The target is a cupin type-2 domain-containing protein: MAASVVGKLNAQYAKFFIGDSYLEPLSKKVGLANVTFKPGTRNNWHIHHAKENGGQLLICIGGQGIYKEWGKPAILLKKGMVIEIPANVKHYHGATKDSYFAHLAMEIPGTEPSNEWLEEVNDEAYLKDNEEILKEE

The starting binder is a nanobody, numbered sequentially along its chain: EVQLVESGGGLVQPGGSLRLSCAASGYISRFNMVGWYRQAPGKGREFVAAITSGGIANYADSVKGRFTISRDNSKNTVYLQMNSLRAEDTAVYYCAAQKYQYGAFGYWGQGTQVTVSS

Modelled complex:
Amino acid sequence: MAASVVGKLNAQYAKFFIGDSYLEPLSKKVGLANVTFKPGTRNNWHIHHAKENGGQLLICIGGQGIYKEWGKPAILLKKGMVIEIPANVKHYHGATKDSYFAHLAMEIPGTEPSNEWLEEVNDEAYLKDNEEILKEE
Amino acid sequence: EVQLVESGGGLVQPGGSLRLSCAASGYISRFNMVGWYRQAPGKGREFVAAITSGGIANYADSVKGRFTISRDNSKNTVYLQMNSLRAEDTAVYYCAAQKYQYGAFGYWGQGTQVTVSS
Repeated sequence: MAASVVGKLNAQYAKFFIGDSYLEPLSKKVGLANVTFKPGTRNNWHIHHAKENGGQLLICIGGQGIYKEWGKPAILLKKGMVIEIPANVKHYHGATKDSYFAHLAMEIPGTEPSNEWLEEVNDEAYLKDNEEILKEE
Repeated sequence: EVQLVESGGGLVQPGGSLRLSCAASGYISRFNMVGWYRQAPGKGREFVAAITSGGIANYADSVKGRFTISRDNSKNTVYLQMNSLRAEDTAVYYCAAQKYQYGAFGYWGQGTQVTVSS
């Protein structure tokens, strides 16, 4: 099945994002979805909790994105990259300020998993992260 | 195996209120999100509202300010308070649950009819 991958406006998660994103679930059996971000759009800081294993796999399929773990440098994301987001780590991701970004998201199986959404990534921090990843490219 | 059972639907005048309930046979806290979709005759199902296990709600634009979703973990139940009802809110309302973040809503109730008519 060739998905029309952009999907619908992400109303179910709108409170956890700054900007518009689009969501297309890809399976009824696995936690797999396509998520598309308009330029400047990013999610809040959040944590994928698990007692064992867990986390989230991102498979980048288009545009340019940003991934940041709290307290570490931001990383530029491009098509073809795969990011394994560790469980229990505060992080955010989204599009860079001037590009859309699209990725597949897949839950990594774990024990006692849960998701905790935290504060917004304010514009100042977000723009600083953008500057850093584009400078180091 | 988890089952979701809706109740509280009915006939109501425009401007009126109804409260829908969704009782789960298993713990609702095991789901990433539980919420409500609706389907009017001849139309596809549309998102109405959902609430995370942490209690944060999201709403479709068409119902913001009029509908409130809430949960009561002690009763293993999710509620949809519908105020200021309009004719266009007429639909079958389905409780639905999503196990995985961003995943499909894979668990569905049988639906309860809401009819708004003068």

The site combines target strands with loops around Tyr13 and Lys28. From the binder's CDR3, Tyr102 lies among largely hydrophobic side chains and Tyr100 rests against target Val30, Gly31 and Glu107, while CDR2 covers target Lys15 and Phe16. All structures and changes in binding described here are computed, and none has been measured.

G54R is predicted to make the starting binder bind worse. Gly54, in CDR2, has no lasting contact with the target, and the arginine variant cannot be placed reliably, so no contact explains the loss. The starting sequence remains the working design.

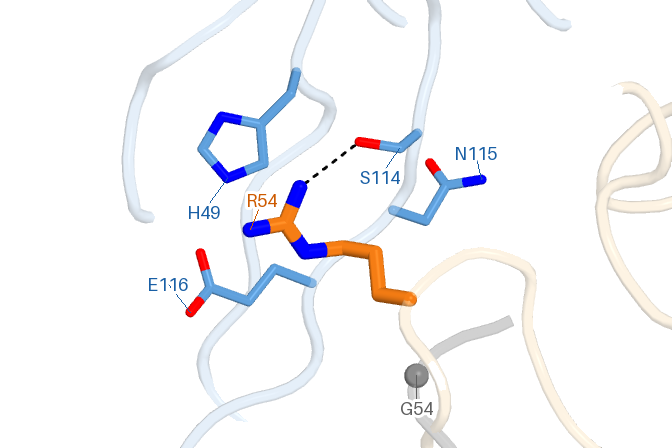
G54R near target His49, Ser114, Asn115 and Glu116, with the old residue gray, the new one orange and the target's residues blue. In every panel, a dashed line is a polar contact in that particular model; the description keeps to bonds found in a majority of the models.

With F105G applied, binding is expected to be enhanced. Phe105 in CDR3 only grazes target Gln12, whereas glycine forms a backbone-to-backbone hydrogen bond with target Ser27. Binder Tyr100 and Gln101 gain hydrogen bonds to the target's Lys29 backbone and Gln56 respectively, although binder Asn32 loses its bond to Asn115. Removing the ring may let the loop settle differently. The mutation joins the working design.

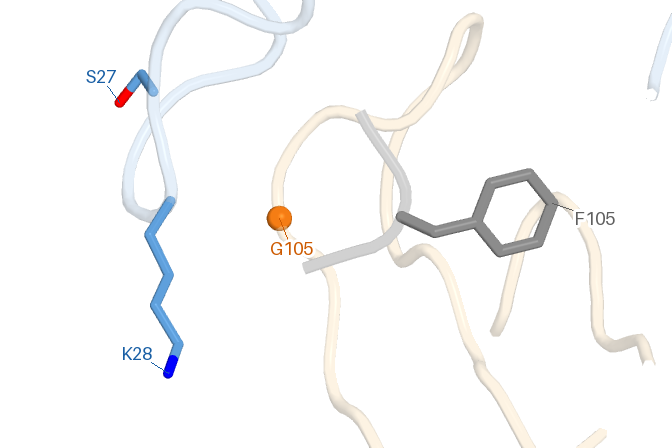
F105G beside target Ser27 and Lys28, with the old binder superimposed on the new pose.

The predicted effect of Y102D is that binding gets much weaker. Tyr102 hydrogen-bonds through its backbone to target Tyr13 and nestles against Tyr13, Phe17, Leu23, Val35 and Ala105. The variant has no dependable pose, but a short, charged side chain is plausibly a poor substitute in such nonpolar surroundings.

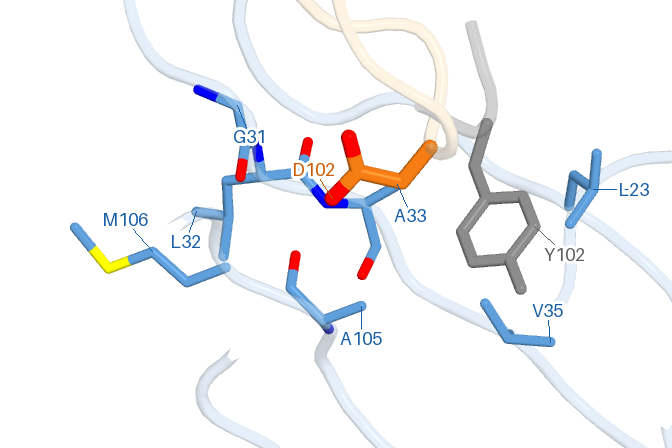
Y102D laid onto the earlier pose, among target Leu23, Gly31, Leu32, Ala33, Val35, Ala105 and Met106.

Predicted affinity for the G103I variant goes down sharply. Gly103 in CDR3 merely brushes target Tyr13 and Pro25, yet with isoleucine no convincing complex emerges. The loop may need glycine's small size or its unusual backbone freedom.

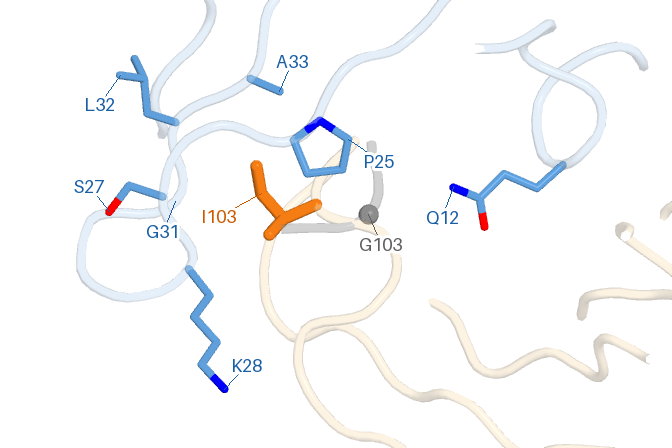
G103I with target Gln12, Pro25, Ser27, Lys28, Gly31, Leu32 and Ala33.

The I56L variant is expected to keep about the affinity of the working design. Isoleucine in CDR2 touches target Lys15 and Phe16; leucine retains only Phe16, while the backbone of binder Gly106 gains a hydrogen bond to target Lys28. Either aliphatic side chain seems adequate against the aromatic ring, and Ile56 stays.

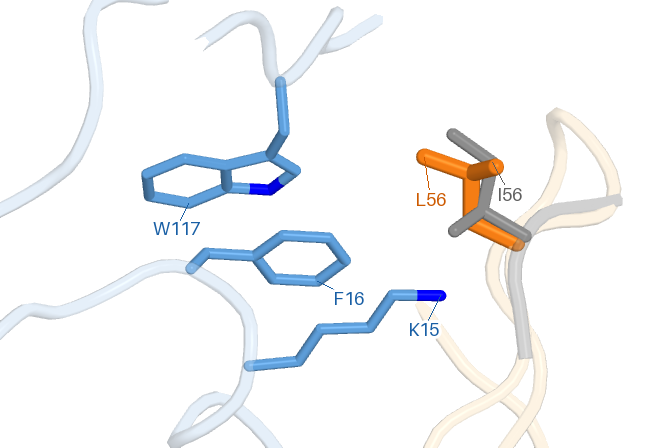
I56L beside target Lys15, Phe16 and Trp117.

G54R, now made alongside Gly105, leaves the nanobody a stronger predicted binder. Where glycine has no steady partner, arginine hydrogen-bonds to target Ser114 and lies against Glu116, whose negative charge should suit it. The contrast with its earlier result suggests that its value depends on how CDR3 is seated. Arg54 is carried forward.

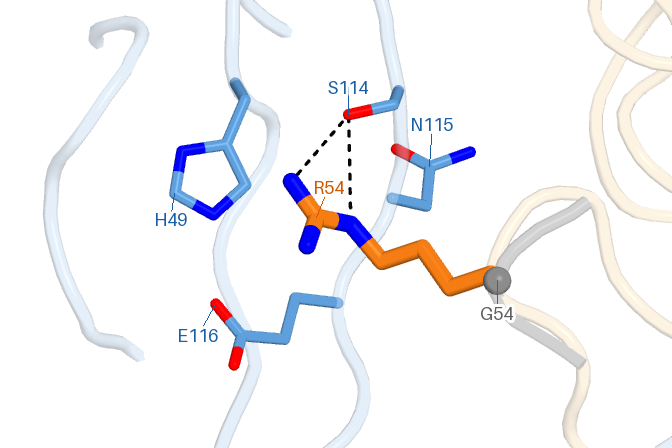
G54R with target His49, Ser114, Asn115 and Glu116.

G105Y is modelled to make the nanobody bind worse. Tyrosine contacts target Gln12 and hydrogen-bonds to it, but the backbone bond to target Ser27 disappears, as does the bond from binder Gln101 to target Gln56. New bonds elsewhere apparently do not compensate. Like phenylalanine, tyrosine may hold the loop away from Ser27.

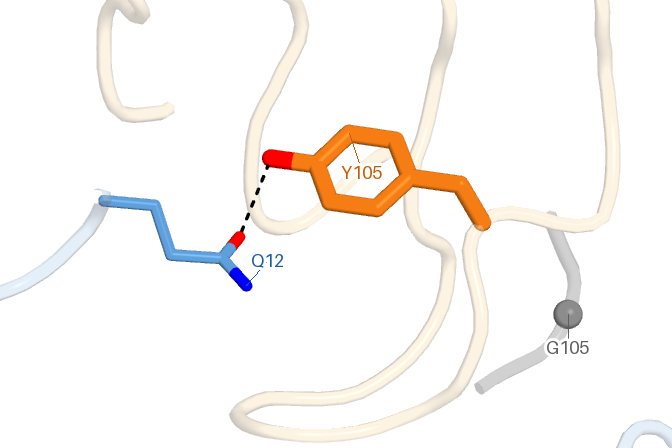
G105Y beside target Gln12, with the old binder superimposed on the new pose.

With Q101H applied, computed binding is reduced. Gln101 in CDR3 rests on target Tyr13 and hydrogen-bonds to Gln56. Histidine keeps Tyr13, adds Trp117 and bonds to Asn115 instead, while binder Tyr100 loses contact with target Glu107. The rigid ring may unsettle its neighbor, though the contacts give no clear cause.

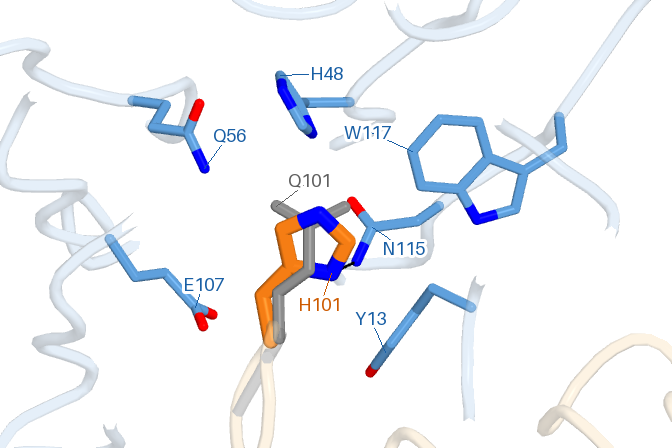
Q101H among target Tyr13, His48, Gln56, Glu107, Asn115 and Trp117.

The expected effect of Y100V is that binding gets far weaker. Valine preserves tyrosine's contacts with target Gly31 and Glu107 but misses Val30. Binder Tyr102 also parts from target Trp117, and binder Gly105 from target Ser27, suggesting that the large ring helps position the rest of CDR3.

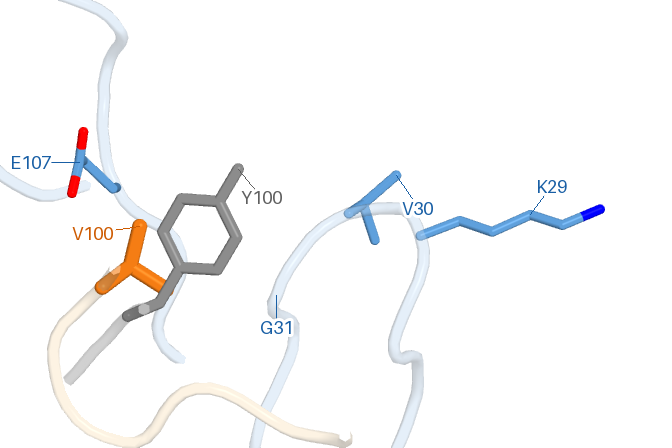
Y100V beside target Lys29, Val30, Gly31 and Glu107.

Predicted affinity for the G103N variant falls steeply. Glycine lightly touches target Gln12, Tyr13 and Pro25; asparagine skims only Pro25, and binder Tyr102 loses target Trp117. A polar residue thus fares as poorly as isoleucine, which points toward a constraint of space or backbone shape.

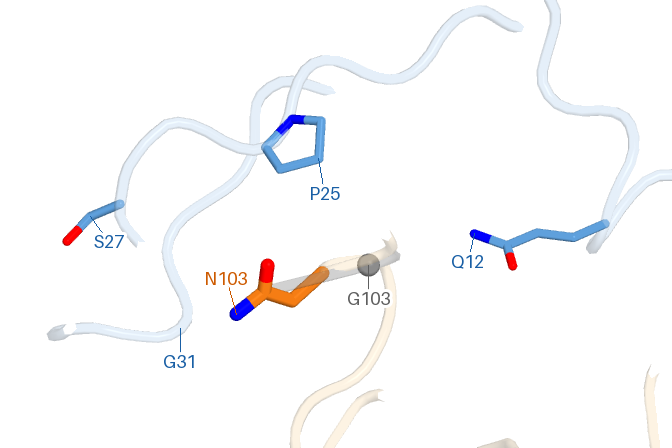
G103N with target Gln12, Pro25, Ser27 and Gly31.

The Y100I variant is predicted to lose much of its affinity. Isoleucine, like valine, reaches target Gly31 and Glu107 but not Val30, and binder Tyr102 loses target Phe17 and Trp117. Hydrophobicity alone seems insufficient: both beta-branched replacements lack tyrosine's length, flat face and hydroxyl.

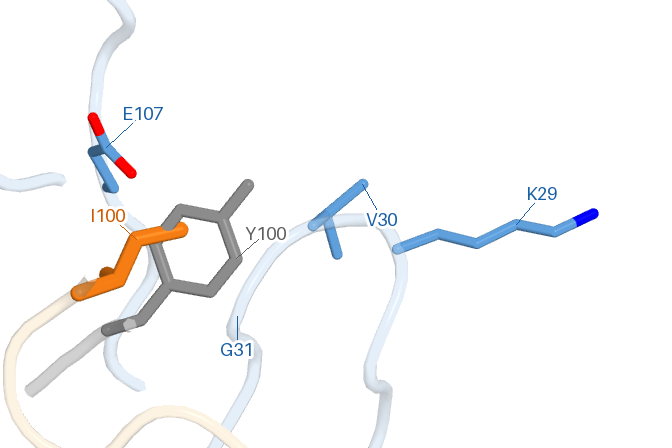
Y100I beside target Lys29, Val30, Gly31 and Glu107.

Q101L leaves the nanobody a stronger binder in the model. Leucine gives up glutamine's hydrogen bond to target Gln56, stays against Tyr13 and adds contact with Asn115. Binder Asn32 regains its bond to Asn115, but it does so in several poorer variants too. A likelier explanation is that a nonpolar side chain fits beside Tyr13 with less cost in shed water than glutamine or histidine. Leu101 enters the working design.

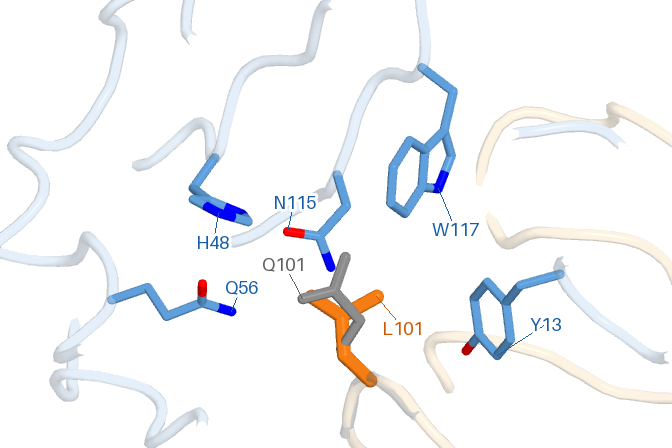
Q101L among target Tyr13, His48, Gln56, Asn115 and Trp117.

With R54G applied, predicted binding is roughly maintained. The reversion removes arginine's hydrogen bond to target Ser114 and its salt bridge with Glu116, while binder Ile56 gains contact with target Lys15. Those polar interactions apparently add little in this background, perhaps because water competes for them. The working design keeps Arg54.

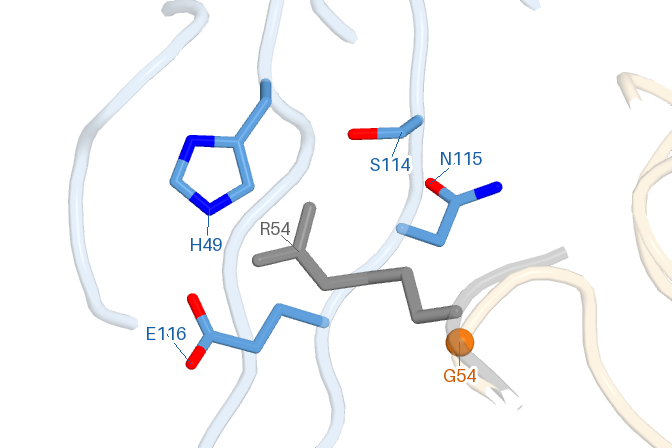
R54G with target His49, Ser114, Asn115 and Glu116.

The computed effect of Q98E is that binding gets neither appreciably stronger nor weaker. Gln98 in CDR3 hydrogen-bonds to target Gln12; glutamate instead bonds to and leans on target Tyr13, and binder Tyr37 loses its bond to Gln12. The exchange looks about even, and Gln98 stays.

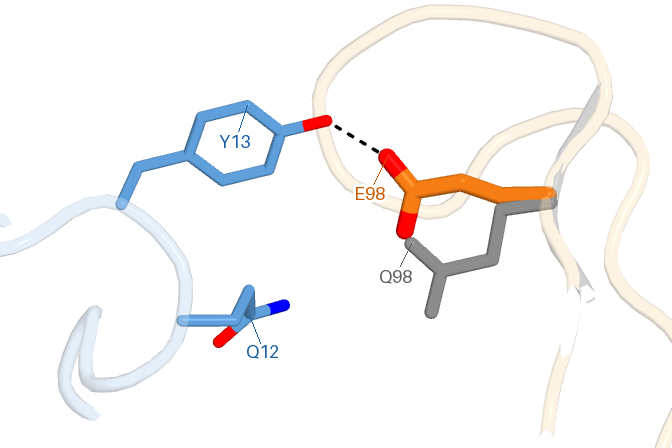
Q98E beside target Gln12 and Tyr13.

Predicted affinity for the G103T variant drops greatly. Threonine trades glycine's faint contacts for packing against target Gly31, which binder Ala104 no longer touches. Farther off, binder Met33 loses target Gln12 and binder Arg54 loses its salt bridge, hinting that added bulk shifts the wider interface.

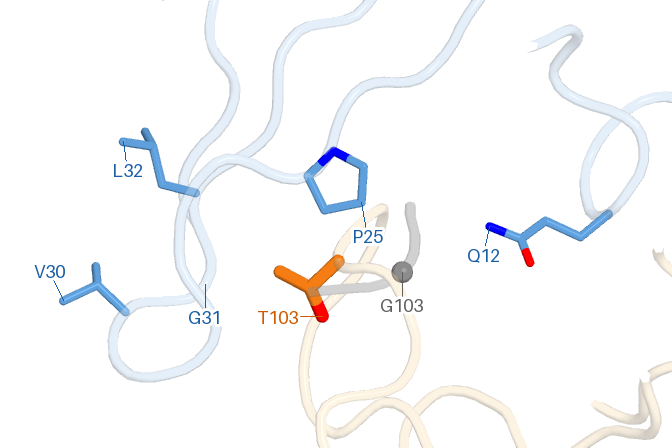
G103T with target Gln12, Pro25, Val30, Gly31 and Leu32.

The G103K variant is expected to suffer a large loss of affinity. Unlike glycine, lysine lies along target Lys29, Val30 and Gly31 and hydrogen-bonds to the Lys29 backbone. However, binder Tyr100 loses Val30, and the Met33 and Arg54 losses seen with threonine recur. The new contacts seem to come at the expense of a better overall fit.

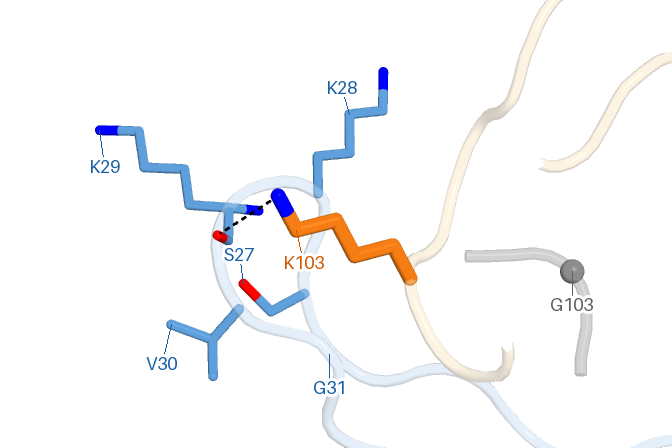
G103K along target Ser27 to Gly31, with the old binder superimposed on the new pose.

A57T leaves the nanobody, by prediction, about as good a binder. This CDR2 position hydrogen-bonds to target Lys15 through its backbone with either residue, which may explain the tolerance. Binder Tyr102 gains target Ala33, while binder Thr52 and Asn58 lose contacts with target Phe16 and Ala11 respectively. Ala57 is retained.

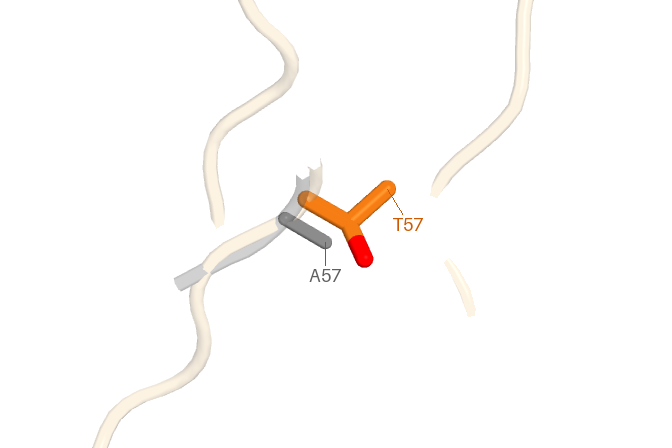
A57T, with no target residue close enough to be drawn.

S53Y is predicted to make the nanobody bind worse. Serine in CDR2 scarcely reaches target Ser114, whereas tyrosine presses against it. That added contact does not explain the decline, and the mutation is dropped.

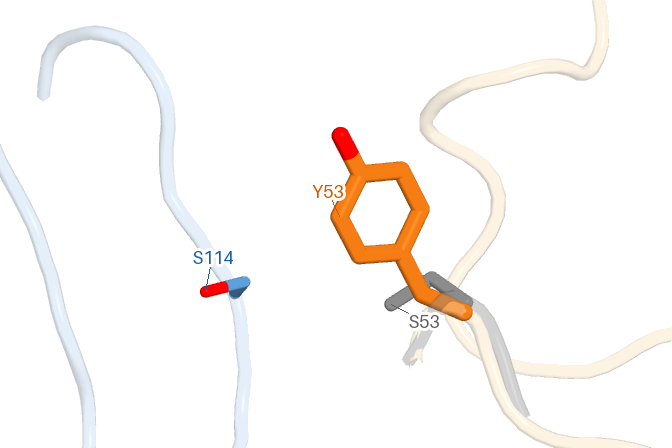
S53Y beside target Ser114.

The best design, G54R/Q101L/F105G, has a confidently modelled interface and is predicted to bind far better than the start: EVQLVESGGGLVQPGGSLRLSCAASGYISRFNMVGWYRQAPGKGREFVAAITSRGIANYADSVKGRFTISRDNSKNTVYLQMNSLRAEDTAVYYCAAQKYLYGAGGYWGQGTQVTVSS

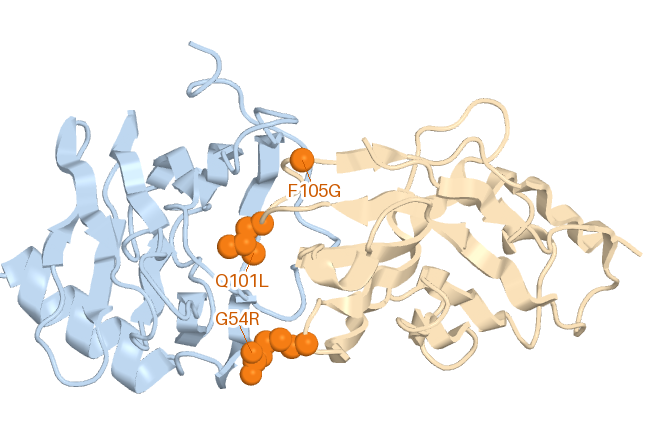
The final complex, with the target pale blue, the binder pale orange and the side chains that differ from the start as orange spheres.

Against this target, the predictions favor an interface carried by CDR3. Tyrosine at binder position 102 fills the hydrophobic patch around target Tyr13, Phe17, Leu23 and Val35, and tyrosine at 100 spans target Val30, Gly31 and Glu107. Leucine is preferred at 101, against target Tyr13. Glycine is favored at 103, where every replacement tried is costly, and at 105, where the backbone meets target Ser27.

CDR2 appears more forgiving: isoleucine or leucine at 56 covers target Phe16, alanine or threonine serves at 57, and arginine at 54 helps only in some backgrounds. Position 98 in CDR3 likewise accepts glutamine or glutamate. The predictions disfavor aspartate at 102, beta-branched aliphatic residues at 100, histidine at 101, tyrosine at 53, aromatic rings at 105 and added side chains at 103, even when these create new contacts.